Side-chain replacements in a minibinder designed against a bacterial dehydratase

The starting design, an 85-residue minibinder, lay with its first helix across a largely nonpolar surface of a bacterial dehydratase and its third strand paired with a strand of that target.

Target sequence: MSRALQVGQELEALTPGPVTRTQLALFAGASGDHNPIHIDLDFARAAGMEDVIAHGMLSMAYVGRMLTDAVPIGNLLEWEVRFVAITPVHARPTCRGTVTAIEDDIATIDVRVVLEDGTTTLTGTAKVLVA

Starting binder sequence: LSRLLIVAAILYAILRAFQQGDPAAADAAFDALVRQTGDPEQVARLRRELAERGDHSEATYRFDGVDIEARVSPDGVTVRARFDR

The two are predicted to dock like this:
């Protein structure tokens, strides 16, 4: 519950399981982002990748899900992210968040996504209303 | 995954398509926005607004009582949500 947030608190981590080709296909259809780097193995290899890669916005969405598991969606004021590394298909991401400040009933949460191999793929901050 | 998060992802795809000058990608993302929100008039208005602007770094779209703003930077995105009743 958002009223229980404290500076230094770690949110419950979100581990959505491996990124699968089916998930990427469904996300491509839902988002309208049909870039072949996410879909077509031959295209991905011609572009220098070993395999297709996930949409950056998929990781943004996982962070959004972690945040709305911790606070009501109406309290989520903004989140800003930077895409700092690619997520290969079959990678296993973990979303984490740390409350770094609470000021004027607004908590700042540092967010990140880290793959099982230790690679950070996304960093950012969220601002949530606490009452 | 909430429909609001999907709409934000679509706005990102639209903005990137305009920045890259890719009309087929823009059409696919606008079609997705119509499918997800059921509001072809607002989507058509957004298409016209973006076609007239030279700056494609941000867009706002109203869905389900929420104004969703996406702002795209070279390496990331900011999403803001403003709820009303």
């Amino acid at each position: 519950m958002s009223r229980a947030l404290q500076v230094g608190q770690e949110l419950e981590a979100l581990t959505p399981g491996p990124v699968t080709r089916t998930q990427l296909a469904l996300f491509a259809g839902a988002s309208g982002d049909h870039n072949p780097i996410h879909i077509d193995l031959d295209f991905a290899r011609a572009a220098g990748m070993e395999d297709v890669i996930a949409h950056g916005m998929l990781s943004m969405a996982y962070v959004g899900r972690m945040l709305t598991d911790a606070v009501p969606i109406g309290n989520l004021l903004e989140w800003e992210v930077r895409f700092v590394a690619i997520t290969p298909v079959h990678a296993r991401p973990t979303c984490r968040g740390t409350v770094t400040a609470i000021e004027d009933d607004i908590a700042t949460i540092d967010v990140r996504v880290v793959l099982e191999d230790g690679t950070t793929t996304l960093t950012g901050t969220a601002k949530v209303l606490v009452a | 995954l909430s429909r609001l998060l999907i709409v934000a992802a679509i706005l990102y795809a639209i903005l990137r398509a305009f920045q890259q000058g890719d009309p087929a990608a823009a059409d696919a993302a606008f079609d997705a926005l119509v499918r997800q929100t059921g509001d072809p008039e607002q989507v058509a208005r957004l298409r016209r607004e973006l076609a007239e602007r030279g700056d494609h770094s941000e867009a706002t779209y109203r869905f389900d009582g929420v104004d969703i703003e996406a702002r795209v930077s070279p390496d990331g995105v900011t999403v803001r949500a403003r709820f009303d009743r």

All structures and all effects of sequence changes were computed, and none was measured.

Binder residues Leu5, Ile6, Ala9 and Tyr12 of the first helix covered target residues including Phe27, Met57, Trp79 and Phe83. Binder Asp75, Val77, Val79 and Ala81 made backbone hydrogen bonds to target Phe83, Val81, Trp79 and Leu77, respectively. Each round began from the running best, initially this design, and only improvements were carried forward.

In round 1, with Leu5Val and Arg35Leu present, predicted binding appeared diminished. The shorter Val5 kept target Trp79 but exchanged Gly64 for Ala61, while Leu35, in the second helix, could not make the arginine's hydrogen bond to the backbone of target Gly29. Either reduced bulk or the missing bond could account for the decline.

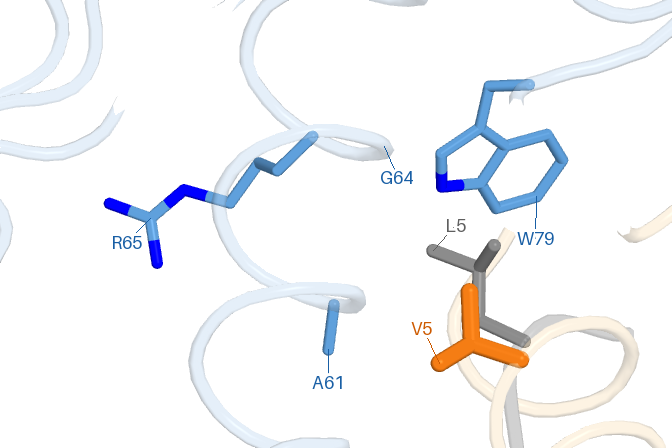
Leu5Val near target Ala61, Gly64, Arg65 and Trp79, with the old side chain gray, the new one orange and target residues blue. Here and below, any dashes link polar atoms that lie close in one sampled model; the discussion ignores those that don't recur across predictions.

Once Ile6Phe and Ala81Met were introduced in round 2, the binder was predicted to bind about as before. Phe6 added target Ser31 to Phe27 and Ala30, and Met81 reached target Met60 and Trp79, its backbone bond moving from Leu77 to Trp79. The pose shifted, and binder Tyr12 and Arg35 lost their contacts, which may have offset the gains.

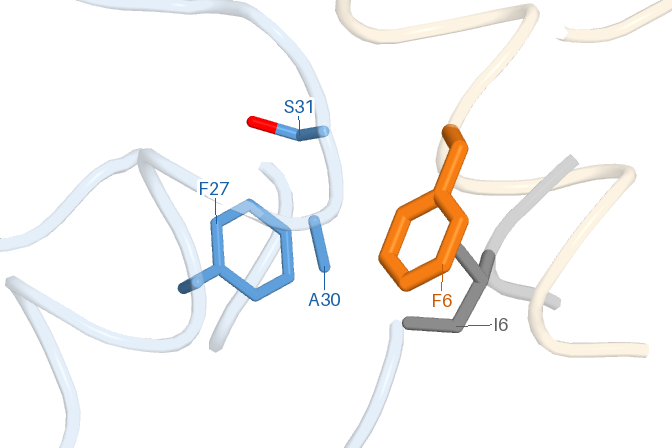
Ile6Phe beside target Phe27, Ala30 and Ser31.

The effect of Leu1Met and Tyr12Leu in round 3 was to leave predicted affinity essentially unchanged. Met1 met target Ile73 and Trp79 in place of Arg65, and Leu12 kept target Met57 but not Phe83. In the altered pose, binder Leu5 and Ala8 gained nonpolar contacts while Arg35 and Asp75 lost polar ones, apparently an even trade.

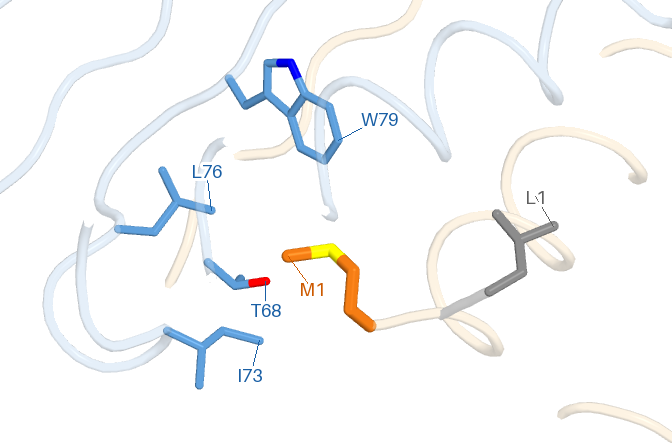
Leu1Met near target Thr68, Ile73, Leu76 and Trp79, with the old binder laid onto the new pose.

In the presence of Ala28Gly and Phe83Leu, in round 4, modelled binding was weaker. Binder position 28 only grazed target Gly32 and His34 with either residue, and Leu83 largely lost the ring's contact with target Gly74. That loss may have mattered, as may the tendency of glycine to destabilize a helix.

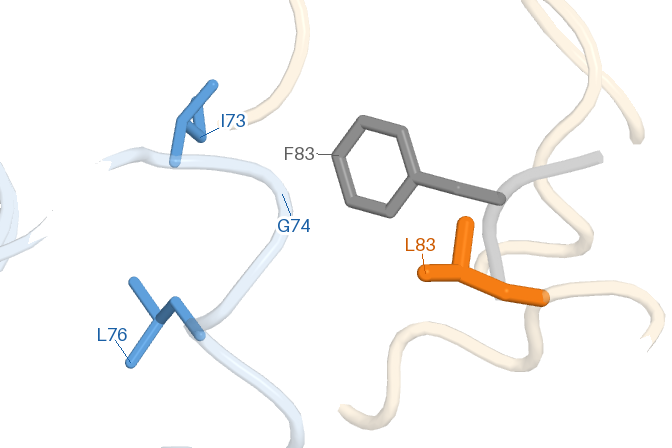
Phe83Leu beside target Ile73, Gly74 and Leu76.

Once Ala9Tyr and Phe83Ala were made in round 5, the binder was predicted to bind far more loosely. Ala9 had touched only target Met57, whereas Tyr9 also reached Phe27, Ser31 and His55 and hydrogen-bonded to Asp33. However, Ala83 scarcely reached target Gly74, and binder Tyr12, Asp75 and Val77 all lost contacts. The bulky tyrosine may have disturbed the surrounding fit, though its effect could not be separated from that of the trimmed ring.

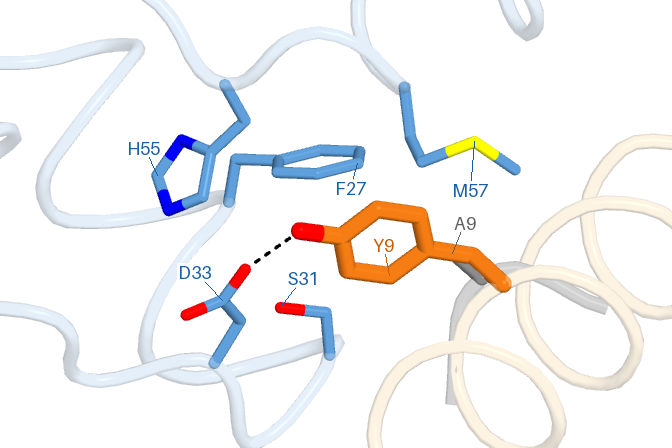
Ala9Tyr among target Phe27, Ser31, Asp33, His55 and Met57.

In round 6, Gly76Val and Val77Leu lowered predicted affinity sharply. In the loop before the third strand, Val76 gained contact with target Glu80 and Arg82, and Leu77 added target Met57 to Met60 and Phe83. These contacts did not explain the decline. The loop may have needed a backbone shape that glycine adopts more easily than valine.

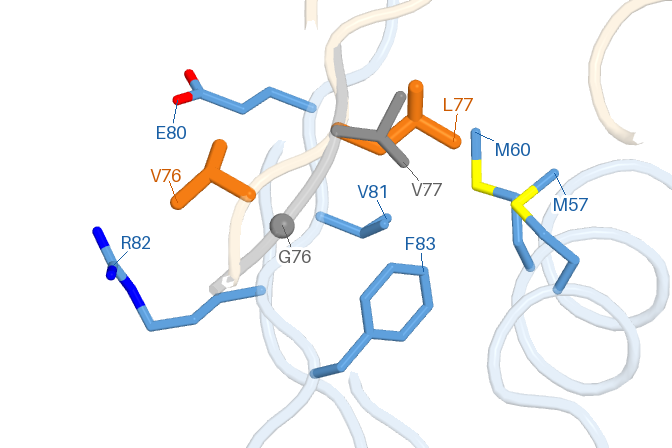
Val77Leu and Gly76Val near target Met57, Met60, Glu80, Val81, Arg82 and Phe83.

With Arg80Lys present in round 7, computed binding appeared unaffected. Lys80 stayed against target Glu78 but lacked the arginine's salt bridge, suggesting that this charge pair contributed little.

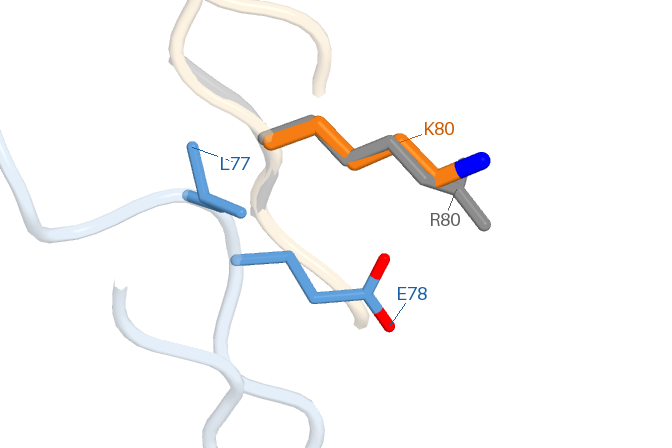
Arg80Lys beside target Leu77 and Glu78.

Once Tyr61Phe and Val77Arg were introduced in round 8, the binder was predicted to bind more tightly, and this variant became the running best. Position 61, in the first strand, had no lasting target contact before or after. Arg77 gave up the valine's nonpolar contacts and lay near the like-charged target Arg82, but its backbone bond moved from target Val81 to Phe83, displacing binder Asp75. The bond from binder Val79 likewise moved from target Trp79 to Val81, and its side chain gained Met57. The strand pairing had thus slid by two residues. Arginine, poorly suited to the valine's nonpolar site, may have favored the slide, but neither replacement was tested alone.

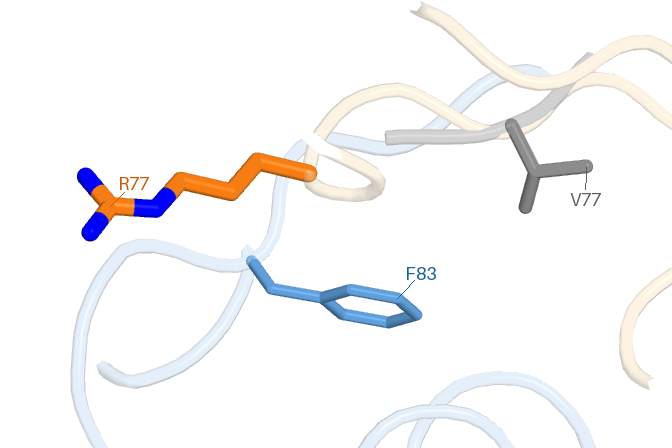
Val77Arg near target Phe83, with the old binder laid onto the new pose.

In round 9, Ala70Leu raised predicted affinity and was carried forward. Neither residue at this second-strand position touched the target consistently, but binder Leu1, Ala9 and Ala13 gained contact with target Arg65, Phe27 and Asp33, respectively. The larger side chain may have filled space within the binder and so adjusted the seating of the first helix.

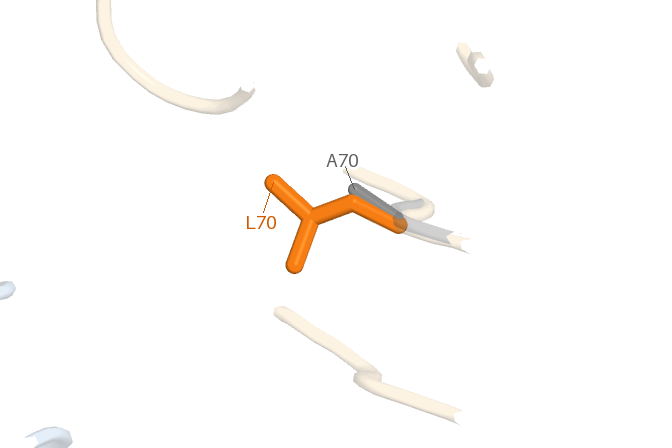
Ala70Leu, with no target residue close enough to be drawn.

In the presence of Ile6Glu and Arg80Ala, in round 10, predicted binding appeared diminished. Glu6 lost the isoleucine's contacts with target Phe27 and Ala30, whereas position 80, now beside target Glu80, kept that contact as alanine. A charge facing a nonpolar patch was the likelier cause, although it was not isolated.

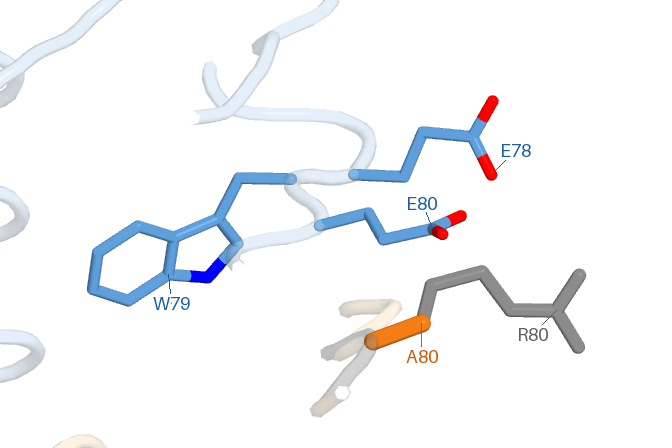
Arg80Ala beside target Glu78, Trp79 and Glu80.

Once Leu1Phe and Ala8Pro were made in round 11, the binder was expected to bind more tightly, and both entered the running best. Phe1 kept target Phe27, Ala61 and Arg65 and added Leu58 and Tyr62, neighbors suited to an aromatic ring. Pro8 only brushed target Met57, as alanine had, and now Trp79 too, while binder Leu5 gained target Arg65. Either the broader ring or a proline-induced adjustment of the helix could have helped.

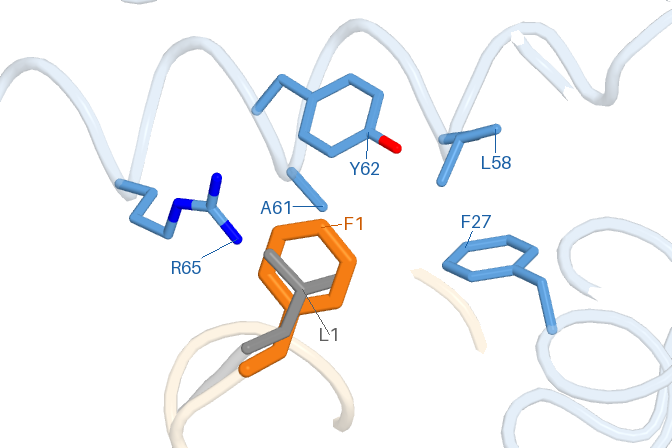
Leu1Phe among target Phe27, Leu58, Ala61, Tyr62 and Arg65.

In round 12, Leu4Lys and Ile6Val left predicted affinity about the same. Lys4 still touched target Ile73, presumably through its hydrocarbon stem, and Val6 still touched target Ala30. Binder Phe1 lost target Phe27, and binder Arg85 lost target Ile73 and Gly74, without evident cost.

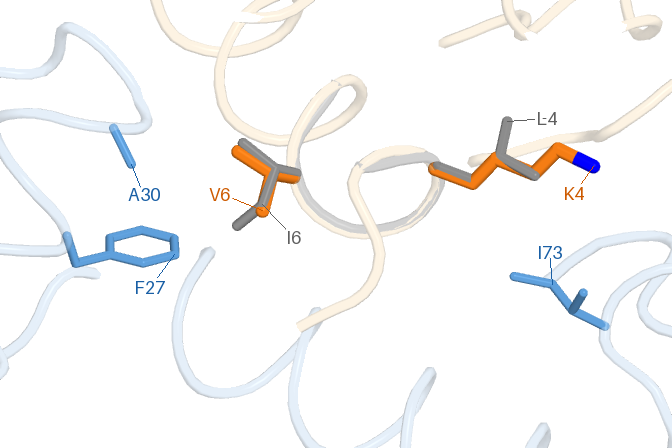
Ile6Val and Leu4Lys near target Phe27, Ala30 and Ile73.

With Tyr12Arg and Arg80Ile present in round 13, modelled binding appeared unaffected. Arg12 kept target Met57 but lost target Phe83, and Ile80 remained against target Glu80. A new salt bridge between binder Arg16 and target Asp33 may have made up for the lost ring contact.

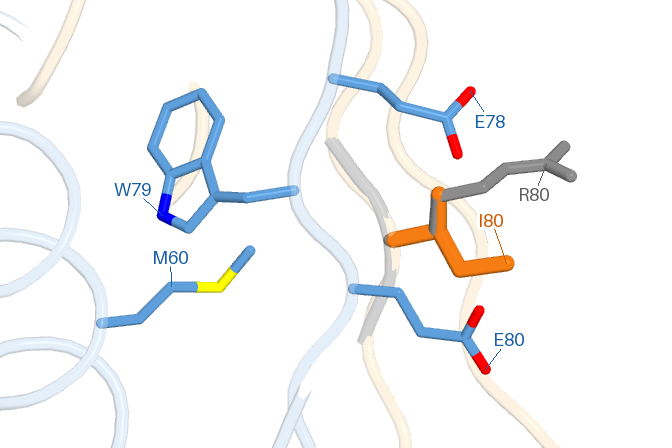
Arg80Ile near target Met60, Glu78, Trp79 and Glu80.

Once Phe1Leu and Asp84Asn were introduced in round 14, the binder was predicted to bind much as before. Leu1 retained only target Ala61 and Arg65, and position 84 stayed off the interface with either residue. The ring's additional contacts therefore seemed dispensable.

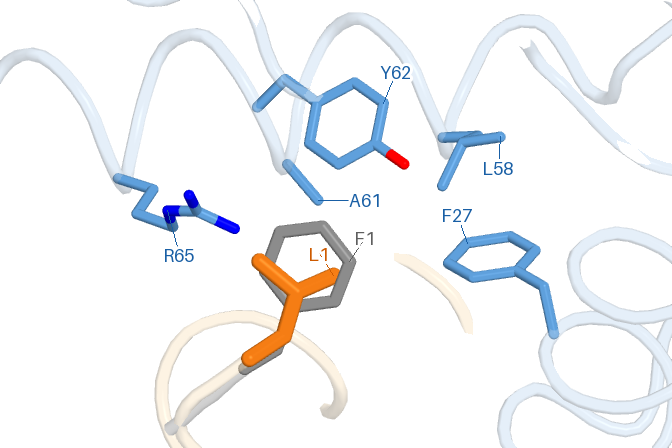
Phe1Leu among target Phe27, Leu58, Ala61, Tyr62 and Arg65.

In round 15, Phe1Met kept predicted affinity essentially unchanged. Met1 touched target Ala61 and Tyr62 and gave up Phe27, Leu58 and Arg65. This single replacement showed more directly that position 1 did not require an aromatic ring.

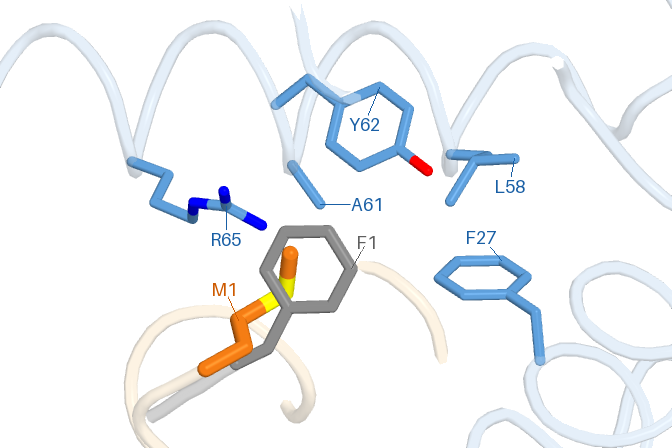
Phe1Met among target Phe27, Leu58, Ala61, Tyr62 and Arg65.

In the presence of Pro8Val, in round 16, computed binding appeared diminished. Val8 grazed target Met57 but no longer Trp79, and binder Leu5 and Ala9 lost target Arg65 and Phe27, respectively. Proline may have acted through the shape of the helix, or the branched valine may have fitted it poorly. Together with the tolerance at position 1, this pointed to Pro8 as a contributor in round 11, without proving it.

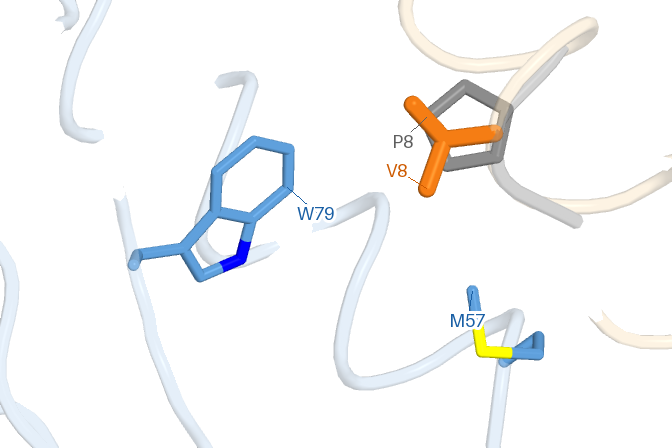
Pro8Val near target Met57 and Trp79.

Once Phe83Ile was made in round 17, the binder was expected to bind about as before. In the shifted pairing, both residues rested against target Leu76 and Trp79 and made a backbone hydrogen bond to Leu77. A large aliphatic side chain apparently served as well as the ring.

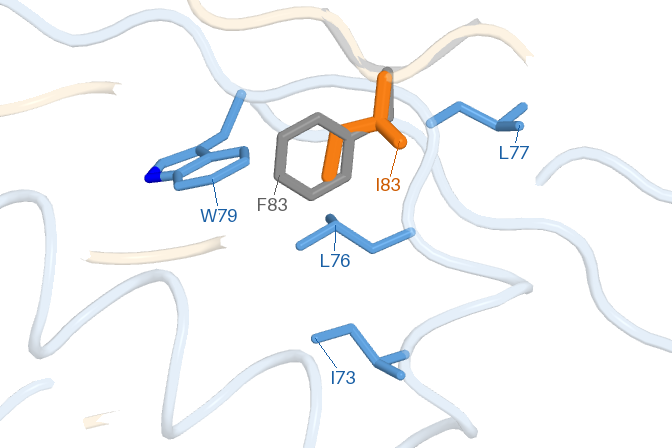
Phe83Ile beside target Ile73, Leu76, Leu77 and Trp79.

In round 18, Leu4Met left predicted affinity where it was. Met4, similar to leucine in size and character, kept the contact with target Ile73. New contacts from binder Ala28 and Ala29 to target Gly32 brought no clear benefit.

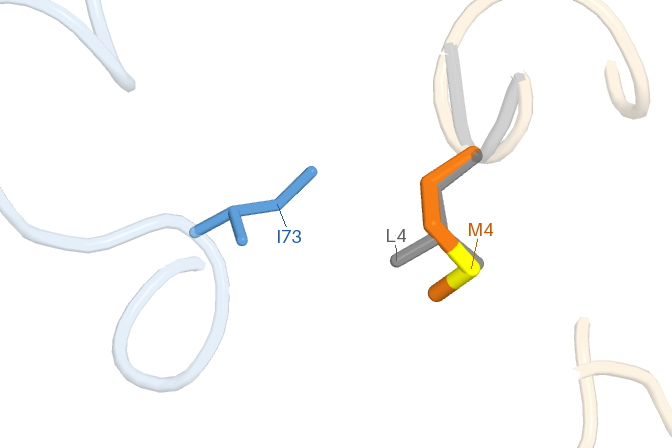
Leu4Met beside target Ile73.

The best design overall was that of round 11, carrying Leu1Phe, Ala8Pro, Tyr61Phe, Ala70Leu and Val77Arg. It was predicted to bind far better than the starting design, and its interface was modelled with confidence.

Final binder sequence: FSRLLIVPAILYAILRAFQQGDPAAADAAFDALVRQTGDPEQVARLRRELAERGDHSEATFRFDGVDIELRVSPDGRTVRARFDR

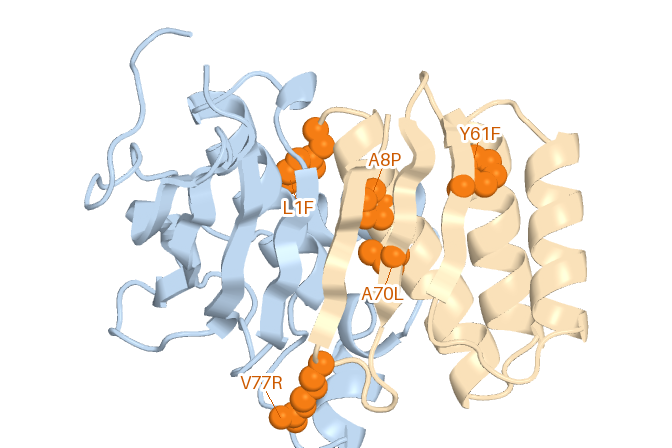
The final complex, with the target pale blue, the binder pale orange and side chains that differ from the start as orange spheres.

The predictions favored a binder that extended the target's sheet and covered the adjoining nonpolar surface with a helix. In the preferred pairing, binder positions 77, 79, 81 and 83 made backbone bonds to target Phe83, Val81, Trp79 and Leu77. Binder Val79 lay against target Met57, Met60 and Phe83, and either phenylalanine or isoleucine suited binder position 83. At and just before the first helix, the favored residues were a sizeable nonpolar one at position 1, leucine at 5, isoleucine or valine at 6, and alanine at 9. Binder positions 4, 12 and 80 accepted both charged and nonpolar side chains. Residues with little or no side-chain packing against the target also mattered, namely Pro8, Leu70 and the pair of Phe61 and Arg77.

The predictions disfavored valine at binder position 8. Less certainly, because the replacements came in pairs, they argued against a negative charge at 6, bulk at 9, glycine at 28, larger nonpolar residues at 76 and 77, a shorter side chain at 5, alanine or leucine at 83 in the original pairing, and loss of Arg35. Added contacts alone were a poor guide, and the favored changes appeared to be those that seated the helix and strand well together.